This page follows an antibody Fv as it was changed step by step against one target, a bacterial heavy-metal-associated domain-containing protein. Domains of this family typically carry a metal ion on a pair of cysteines.

Target sequence: MVLTPAIAAAAPTVYEVRVDGLACPFCAYGIEKSLSAVEGVKKVEVDIASGLVTVTTADGASIGEPAIRQAVKDAGFAVRSIKTSNP

Starting Fv, heavy chain (HC) and light chain (LC): VH: EVQLQQSGAELVKPGASVKLSCTASGFSLKFTIVHWVKQRPEQGLEWIGRIYPEDGYTKYDPKFQGKATITADTSSNTAYLQLSSLTSEDTAVYYCARGATMAYWGQGTTLTVSS VL: DIVLTQSQKFMSTSVGDRVSVTCKASQNVENFLAWYQQKPGQSPKALIYSASRRHSGVPDRFTGSGSGTDFTLTISNVQSEDLAEYFCQQGWTEIYTFGGGTKLEIK

Co-folded model of the target and the binder:
Amino acid sequence: MVLTPAIAAAAPTVYEVRVDGLACPFCAYGIEKSLSAVEGVKKVEVDIASGLVTVTTADGASIGEPAIRQAVKDAGFAVRSIKTSNP
Amino acid sequence: EVQLQQSGAELVKPGASVKLSCTASGFSLKFTIVHWVKQRPEQGLEWIGRIYPEDGYTKYDPKFQGKATITADTSSNTAYLQLSSLTSEDTAVYYCARGATMAYWGQGTTLTVSS
Amino acid sequence: DIVLTQSQKFMSTSVGDRVSVTCKASQNVENFLAWYQQKPGQSPKALIYSASRRHSGVPDRFTGSGSGTDFTLTISNVQSEDLAEYFCQQGWTEIYTFGGGTKLEIK
């Protein structure tokens, strides 16, 4: 039996964005579209009640906080904070 | 500076149509809600409807269905309100506002419908 | 449609006072209620969203409270520039609606 070494896949980056101004249950529409238009974004999840927007990148994508901040601003919301993590 | 600039006052006859505009500068309308709000003299505010300019997705208060048509042009950063079959009840100031919280308002456009 | 009732159409107060403007929703809107100020001859200005959160630049003397169906905008230490009409607005449904407004006079 021959064991081959696993090749590590490029990891996604997760941005946990606290957003002010999510003042209606239907507010996710614009912010989801704005963030999804950023190259390298794979998934956007919006929790209206907490104001948490979770942005997951494609594996190995190069996205910075400035692009995230701009996309949130373009959707008409304000960023309170951004935390970056690698799952 | 950040502002919503609305088109100038309109004086029109009953039965006509009018198209009002709302142009943003200093921020984009593309991925945000743009609302239209009516205010008649000595009356409160009435929400007409809203649009997401990027894909044209609209929602209207049923009272304005058939009266109002909201459109947008992302290349000019402008939203529009068209009002049809005008009557004296349409005499009002019309505001545009941006964002889910309506944090930014235009200066208003006075529409007068008079024979 | 969700009806928002502001039972006080007119209120008078004095500089330095504390005044409360009420808004009652015809059904539960959770915390999706906002408050706006409209000074004479001006466009509305957003004060409060999500029942109790102040917009940036709004003085601390403006406080929103309540949830569900009963909401209050409280203005403490009233200033002469607070002469305005105040509107509540719900965003619980896809169709936004406004309250009828409360005109505040400063004597």

Residues are numbered sequentially along each chain. The target's two cysteines, C24 and C27, lie in the site the starting design was modelled to cover. Around them are the loop G21 to F26, the helix residues Y29, G30, K33 and S34, and a second patch from K73 to F77. HC faced the helix and the second patch, while LC sat mainly over the cysteine loop. Two charged pairs framed the interface: HC E54 with target K33, and LC R53 with target D20.

Every structure here is a model and every binding outcome a prediction drawn from the modelled interface; nothing was measured. Each variant was built on the current lead, which at first was the starting design.

## HC D55→S with LC F32→W

This variant carried two mutations, HC D55→S in CDR-H2 and LC F32→W in CDR-L1. We'd expect its binding to be far weaker than the current lead's, so the lead stayed as it was. D55 had hydrogen-bonded to target Y29 and lain against it, and F32 had filled a pocket formed by A23, C24, P25 and I48. Neither new residue could be placed reliably in the model. S is smaller and uncharged and W is bulkier than F, so either swap may have hurt; the pair cannot be split.

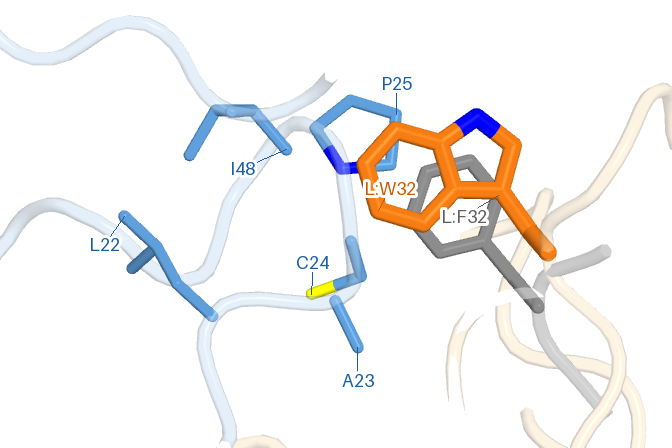
LC F32→W near target residues L22, A23, C24, P25 and I48, with the old side chain in gray, the new one in orange and the target's residues in blue. Throughout, dashed lines are the polar contacts of just the one model drawn; the text goes by what most predictions agree on, which may be fewer bonds.

## HC I33→F

The single mutation HC I33→F, in CDR-H1, was likely to bind the target more avidly than the current lead, and it became the new lead. I33 had made no steady contact with the target. F33 lay against target Y29, and neighboring HC Y52 gained a hydrogen bond to the backbone of G30 and contact with K33. The likely reason is that a larger, aromatic side chain reached a target ring that I had left uncovered.

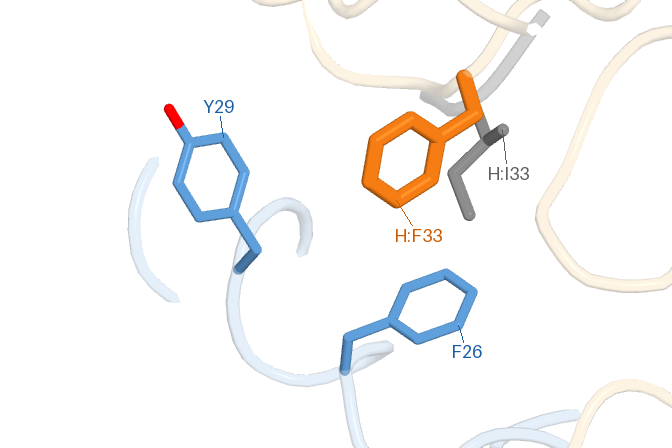
HC I33→F beside target residues F26 and Y29.

## HC T32→R

This variant had one mutation, HC T32→R in CDR-H1. Per the model, binding moved downward relative to the current lead, which was kept. T32 had touched A75 and hydrogen-bonded to its backbone. R32 hydrogen-bonded instead to the backbones of K73 and D74 and spread over A75 and G76. More contacts did not mean better predicted binding here; one possible cost is the added positive charge close to target K73.

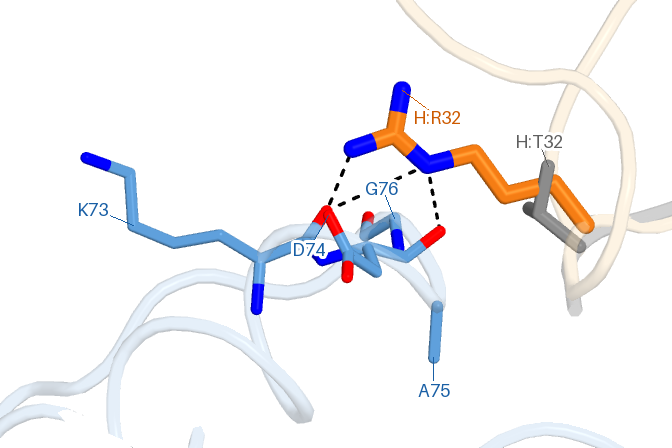
HC T32→R near target residues K73, D74, A75 and G76.

## HC T32→V with HC Y57→W

Here T32 became V, and in CDR-H2 Y57 became W. With both mutations included, the binder was predicted to track the current lead closely, and the lead did not change. V32 still touched A75 but lost the hydrogen bond to its backbone, while W57 kept the contact with Y29 that Y57 had made. V is close to T in size, which may be why the contact survived. The pair shows no net gain, though small opposing effects could be hidden in it.

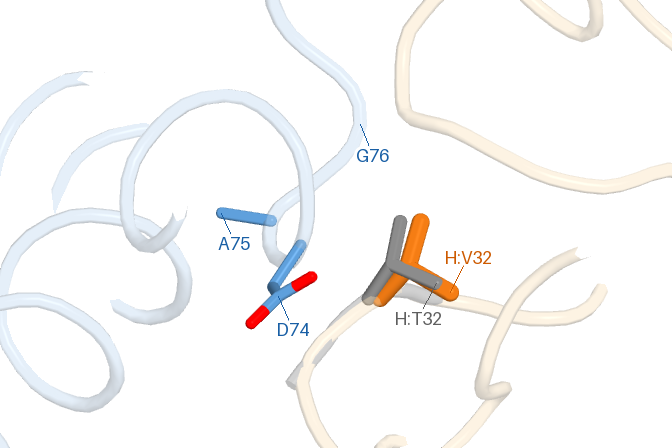
HC T32→V near target residues D74, A75 and G76.

## HC F31→L with LC G91→D

The mutations were HC F31→L in CDR-H1 and LC G91→D in CDR-L3. Set against the current lead, this variant was predicted to be far inferior, and the lead stood. F31 had covered K33, S34 and A37 on the target's helix, and G91 had made only light contact with A23, C24 and P25. The model gave no dependable placement for either replacement. L lacks F's aromatic ring, and D brings a charge to a largely nonpolar spot; either could be to blame.

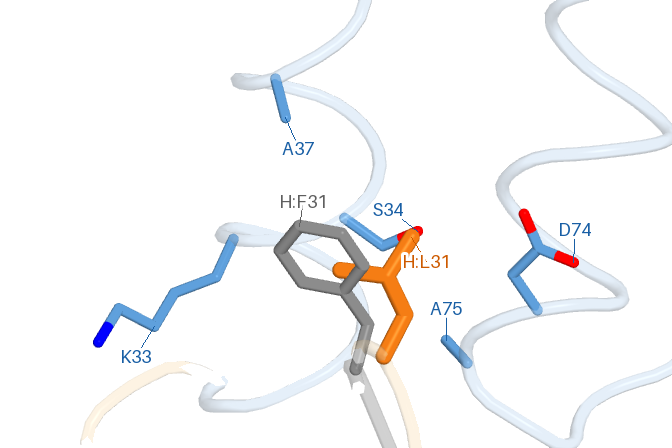
HC F31→L laid onto the earlier design's pose, with target residues K33, S34, A37, D74 and A75.

## LC G91→F with LC W92→M

Two adjacent CDR-L3 residues changed, G91 to F and W92 to M. The mutant should bind the target much less avidly than the current lead, which was retained. F91 gained contact with A23 and C24, but M92 kept only a slight touch on P25 and F26 where W92 had covered P25. Contacts were also lost elsewhere: HC A100 with F77, HC T101 with G21, and LC F32 with I48. Perhaps the added bulk at 91 disturbed the fit, but the loss of W92's aromatic surface is an equally open explanation.

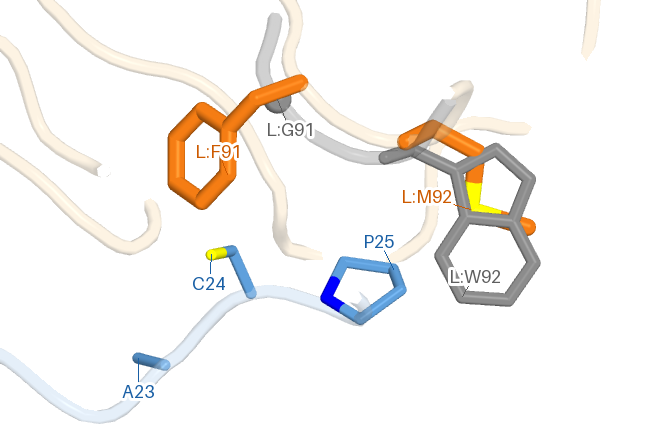
LC G91→F and W92→M near target residues A23, C24 and P25.

## HC F31→Y

With HC F31→Y as its only mutation, this variant was expected to bind on par with the current lead, which stayed in place. Y31 kept F31's contacts with K33, S34 and A37 and added one with D74. Y retains the aromatic ring, which probably explains why so little changed; the extra contact brought no predicted benefit.

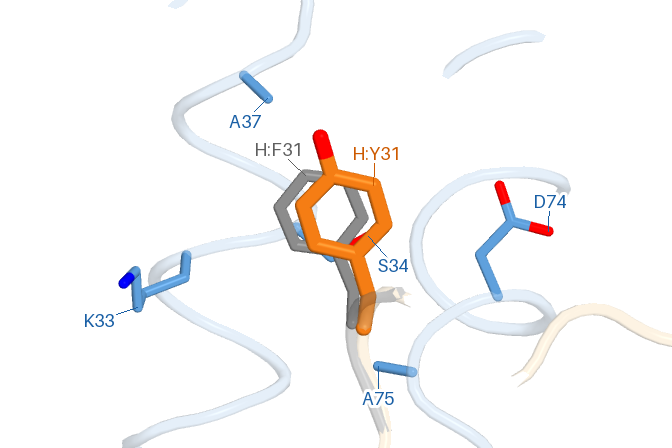
HC F31→Y near target residues K33, S34, A37, D74 and A75.

## LC F32→Y with LC G91→L

This variant joined LC F32→Y in CDR-L1 to LC G91→L in CDR-L3. It was likely to bind the target more avidly than the current lead, and it replaced it. Y32 kept all of F32's contacts, with A23, C24, P25 and I48. L91 settled firmly against C24, where G91 had offered almost no surface. The added nonpolar contact may have helped, but the mutations came together and their shares are unknown.

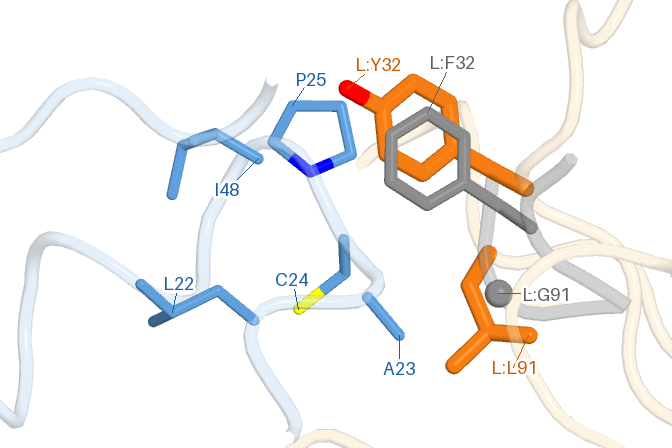
LC F32→Y and G91→L around target residues L22, A23, C24, P25 and I48.

## HC A100→G

One CDR-H3 residue changed, HC A100→G. Per the model, binding moved downward relative to the current lead, which was unchanged. A100 had sat against C27 and F77. G100 came near both, and C24 as well, but only lightly. The simplest inference is that the lost methyl group had been doing useful nonpolar work.

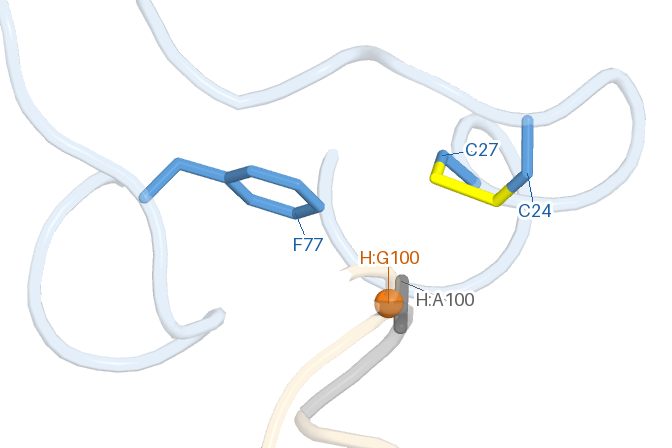
HC A100→G near target residues C24, C27 and F77.

## HC T32→R on the newer lead

HC T32→R was tried again, now alongside HC F33, LC Y32 and LC L91. With this mutation included, the binder was predicted to underperform the current lead, which was kept. R32 again gave up the hydrogen bond to A75's backbone for ones to K73 and D74, and it lay across D74, A75 and G76. HC D55 also gained contact with K33. The added positive charge near K73 remains a possible reason, since the contacts alone do not show a loss.

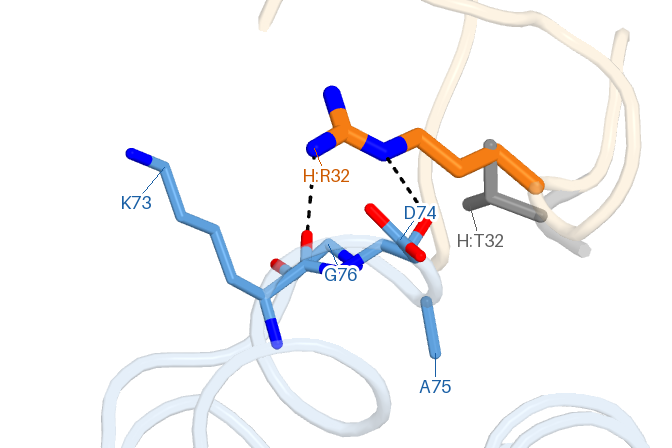
HC T32→R in the newer lead, near target residues K73, D74, A75 and G76.

## HC Y57→D with LC L91→A

The mutations were HC Y57→D in CDR-H2 and LC L91→A in CDR-L3. Set against the current lead, the variant was predicted to be superior, and it became the new lead. Both direct contacts shrank: D57 only grazed Y29, and A91 made light contact with A23, C24, P25 and F26. HC A100 also lost C27. In exchange, HC F33 reached F26, HC R98 hydrogen-bonded to the backbone of D74, and LC Y49 did so to that of G21. Smaller side chains may have let the surrounding residues settle closer, but the gain cannot be assigned to either mutation.

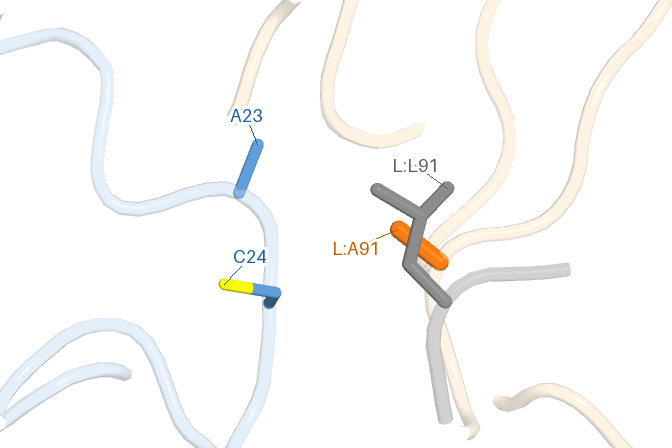
LC L91→A near target residues A23 and C24.

## HC Y52→F

This variant changed one CDR-H2 residue, HC Y52→F. It should bind the target more avidly than the current lead, and it took over as lead. F52 kept Y52's contacts with Y29, G30 and K33 but gave up the hydrogen bond to G30's backbone. The ring contact was evidently enough in the model, perhaps because the nonpolar side chain was cheaper to bury.

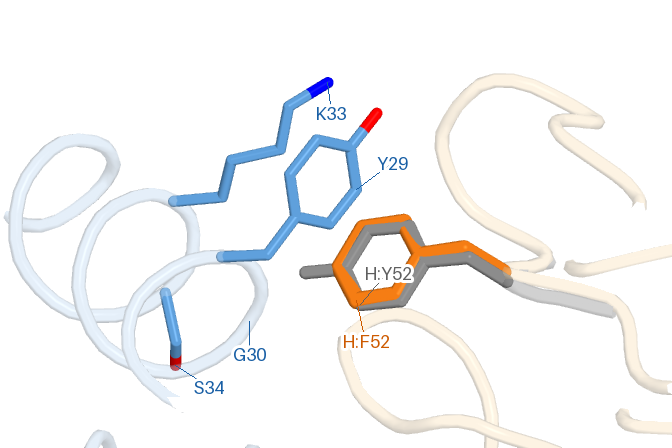
HC Y52→F near target residues Y29, G30, K33 and S34.

## LC Y32→L with LC S50→R

Here LC Y32 became L, and S50 in CDR-L2 became R. We'd expect binding to be far weaker than the current lead's, and the lead was kept. L32 still met A23, C24 and P25 but lost I48. R50 touched A23 and hydrogen-bonded to L22's backbone, where S50 had made only faint contact. HC A100 lost F77 and LC W92 lost P25. Loss of the aromatic ring at 32 is a plausible cause, though R50 may share it.

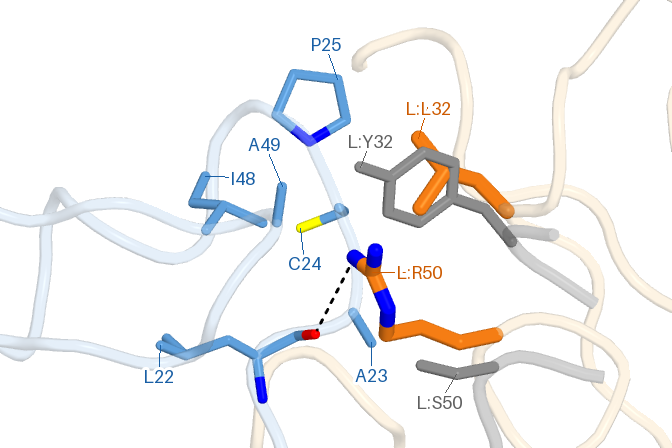
LC Y32→L and S50→R near target residues L22, A23, C24, P25, I48 and A49.

## HC F31→Y with LC R53→T

This variant combined HC F31→Y with LC R53→T in CDR-L2. It was likely to bind the target about as well as the current lead, which did not change. Y31 kept K33 and S34 but not A37. T53 made no steady contact, so the salt bridge between R53 and D20 was gone. R53 had also sat near the like-charged R80, and relief from that repulsion may have offset the lost bridge.

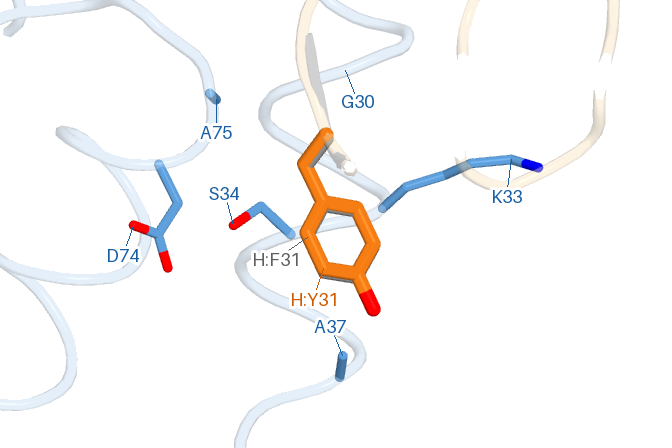
HC F31→Y near target residues G30, K33, S34, A37, D74 and A75.

## LC S50→W with LC T93→W

Two tryptophans went in, LC S50→W in CDR-L2 and LC T93→W in CDR-L3. Per the model, binding moved sharply downward relative to the current lead, which stood. W50 covered A23, I48 and A49, and W93 covered P25. But W92 lost P25, and R53 traded its salt bridge with D20 for a hydrogen bond to A49's backbone, while HC A100 regained C27. The likely inference is that the added bulk displaced contacts already in place; which W mattered more is unknown.

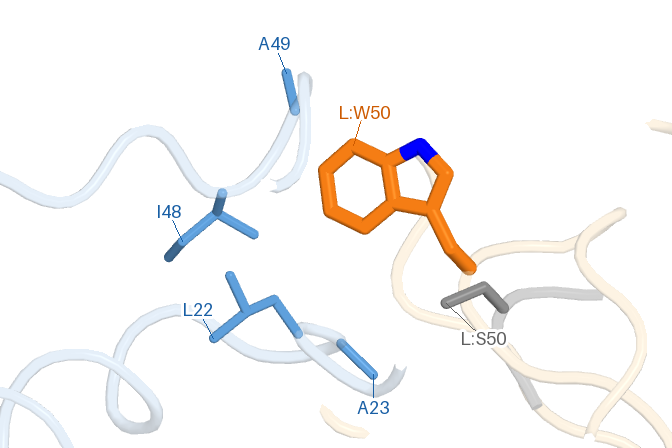
LC S50→W near target residues L22, A23, I48 and A49.

## The final design

The last lead, and the best design overall, carried HC I33→F, Y52→F and Y57→D with LC F32→Y and G91→A. It was predicted to bind far better than the starting design.

Final Fv, HC and LC: VH: EVQLQQSGAELVKPGASVKLSCTASGFSLKFTFVHWVKQRPEQGLEWIGRIFPEDGDTKYDPKFQGKATITADTSSNTAYLQLSSLTSEDTAVYYCARGATMAYWGQGTTLTVSS VL: DIVLTQSQKFMSTSVGDRVSVTCKASQNVENYLAWYQQKPGQSPKALIYSASRRHSGVPDRFTGSGSGTDFTLTISNVQSEDLAEYFCQQAWTEIYTFGGGTKLEIK

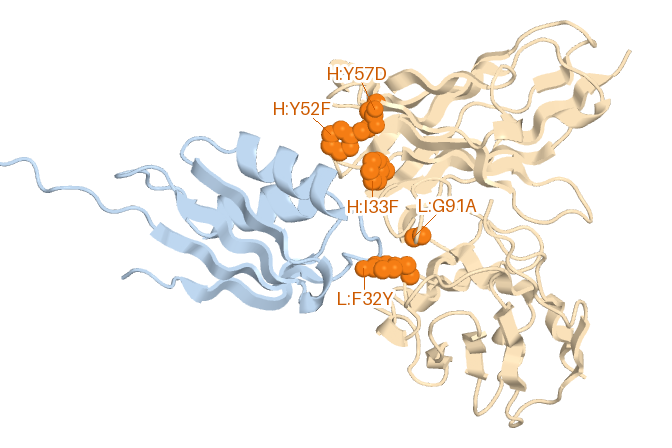
The whole final complex, with the target in pale blue, the binder in pale orange and the side chains that differ from the start as orange spheres.

## What this target wants from a binder

The predictions favor aromatic side chains on HC over the target's helix. F at 33 and F at 52 each helped when changed alone, and both lie against Y29. Position 31 accepted F or Y equally well; L there failed badly, but only alongside another mutation. D55 belongs with this group, hydrogen-bonding to Y29 and, in the final model, forming a salt bridge with K33 as E54 does.

Over the second patch, HC 32 should stay small and uncharged: R was predicted worse both times, while V, in a pair, cost nothing visible. At HC 100, A was favored over G, so even a methyl group seems to count beside F77.

On LC, position 32 wants a ring of moderate size against A23, C24, P25 and I48. F and Y served, while W and L appeared only in variants that fell far behind. Position 91 is best kept small, with A in the final design, although every test there came with a second mutation. W92 is worth protecting, since its contact with P25 was weakened or lost in three of the variants predicted to be far worse. Large residues at LC 50 look risky for the same reason, with the same doubt about their partners. The R53 to D20 salt bridge looks dispensable, as its loss went with no predicted change.

The broad lesson is to fit aromatic and small nonpolar side chains closely around Y29 and the cysteine loop, and to be wary of added bulk or charge even when it brings new contacts.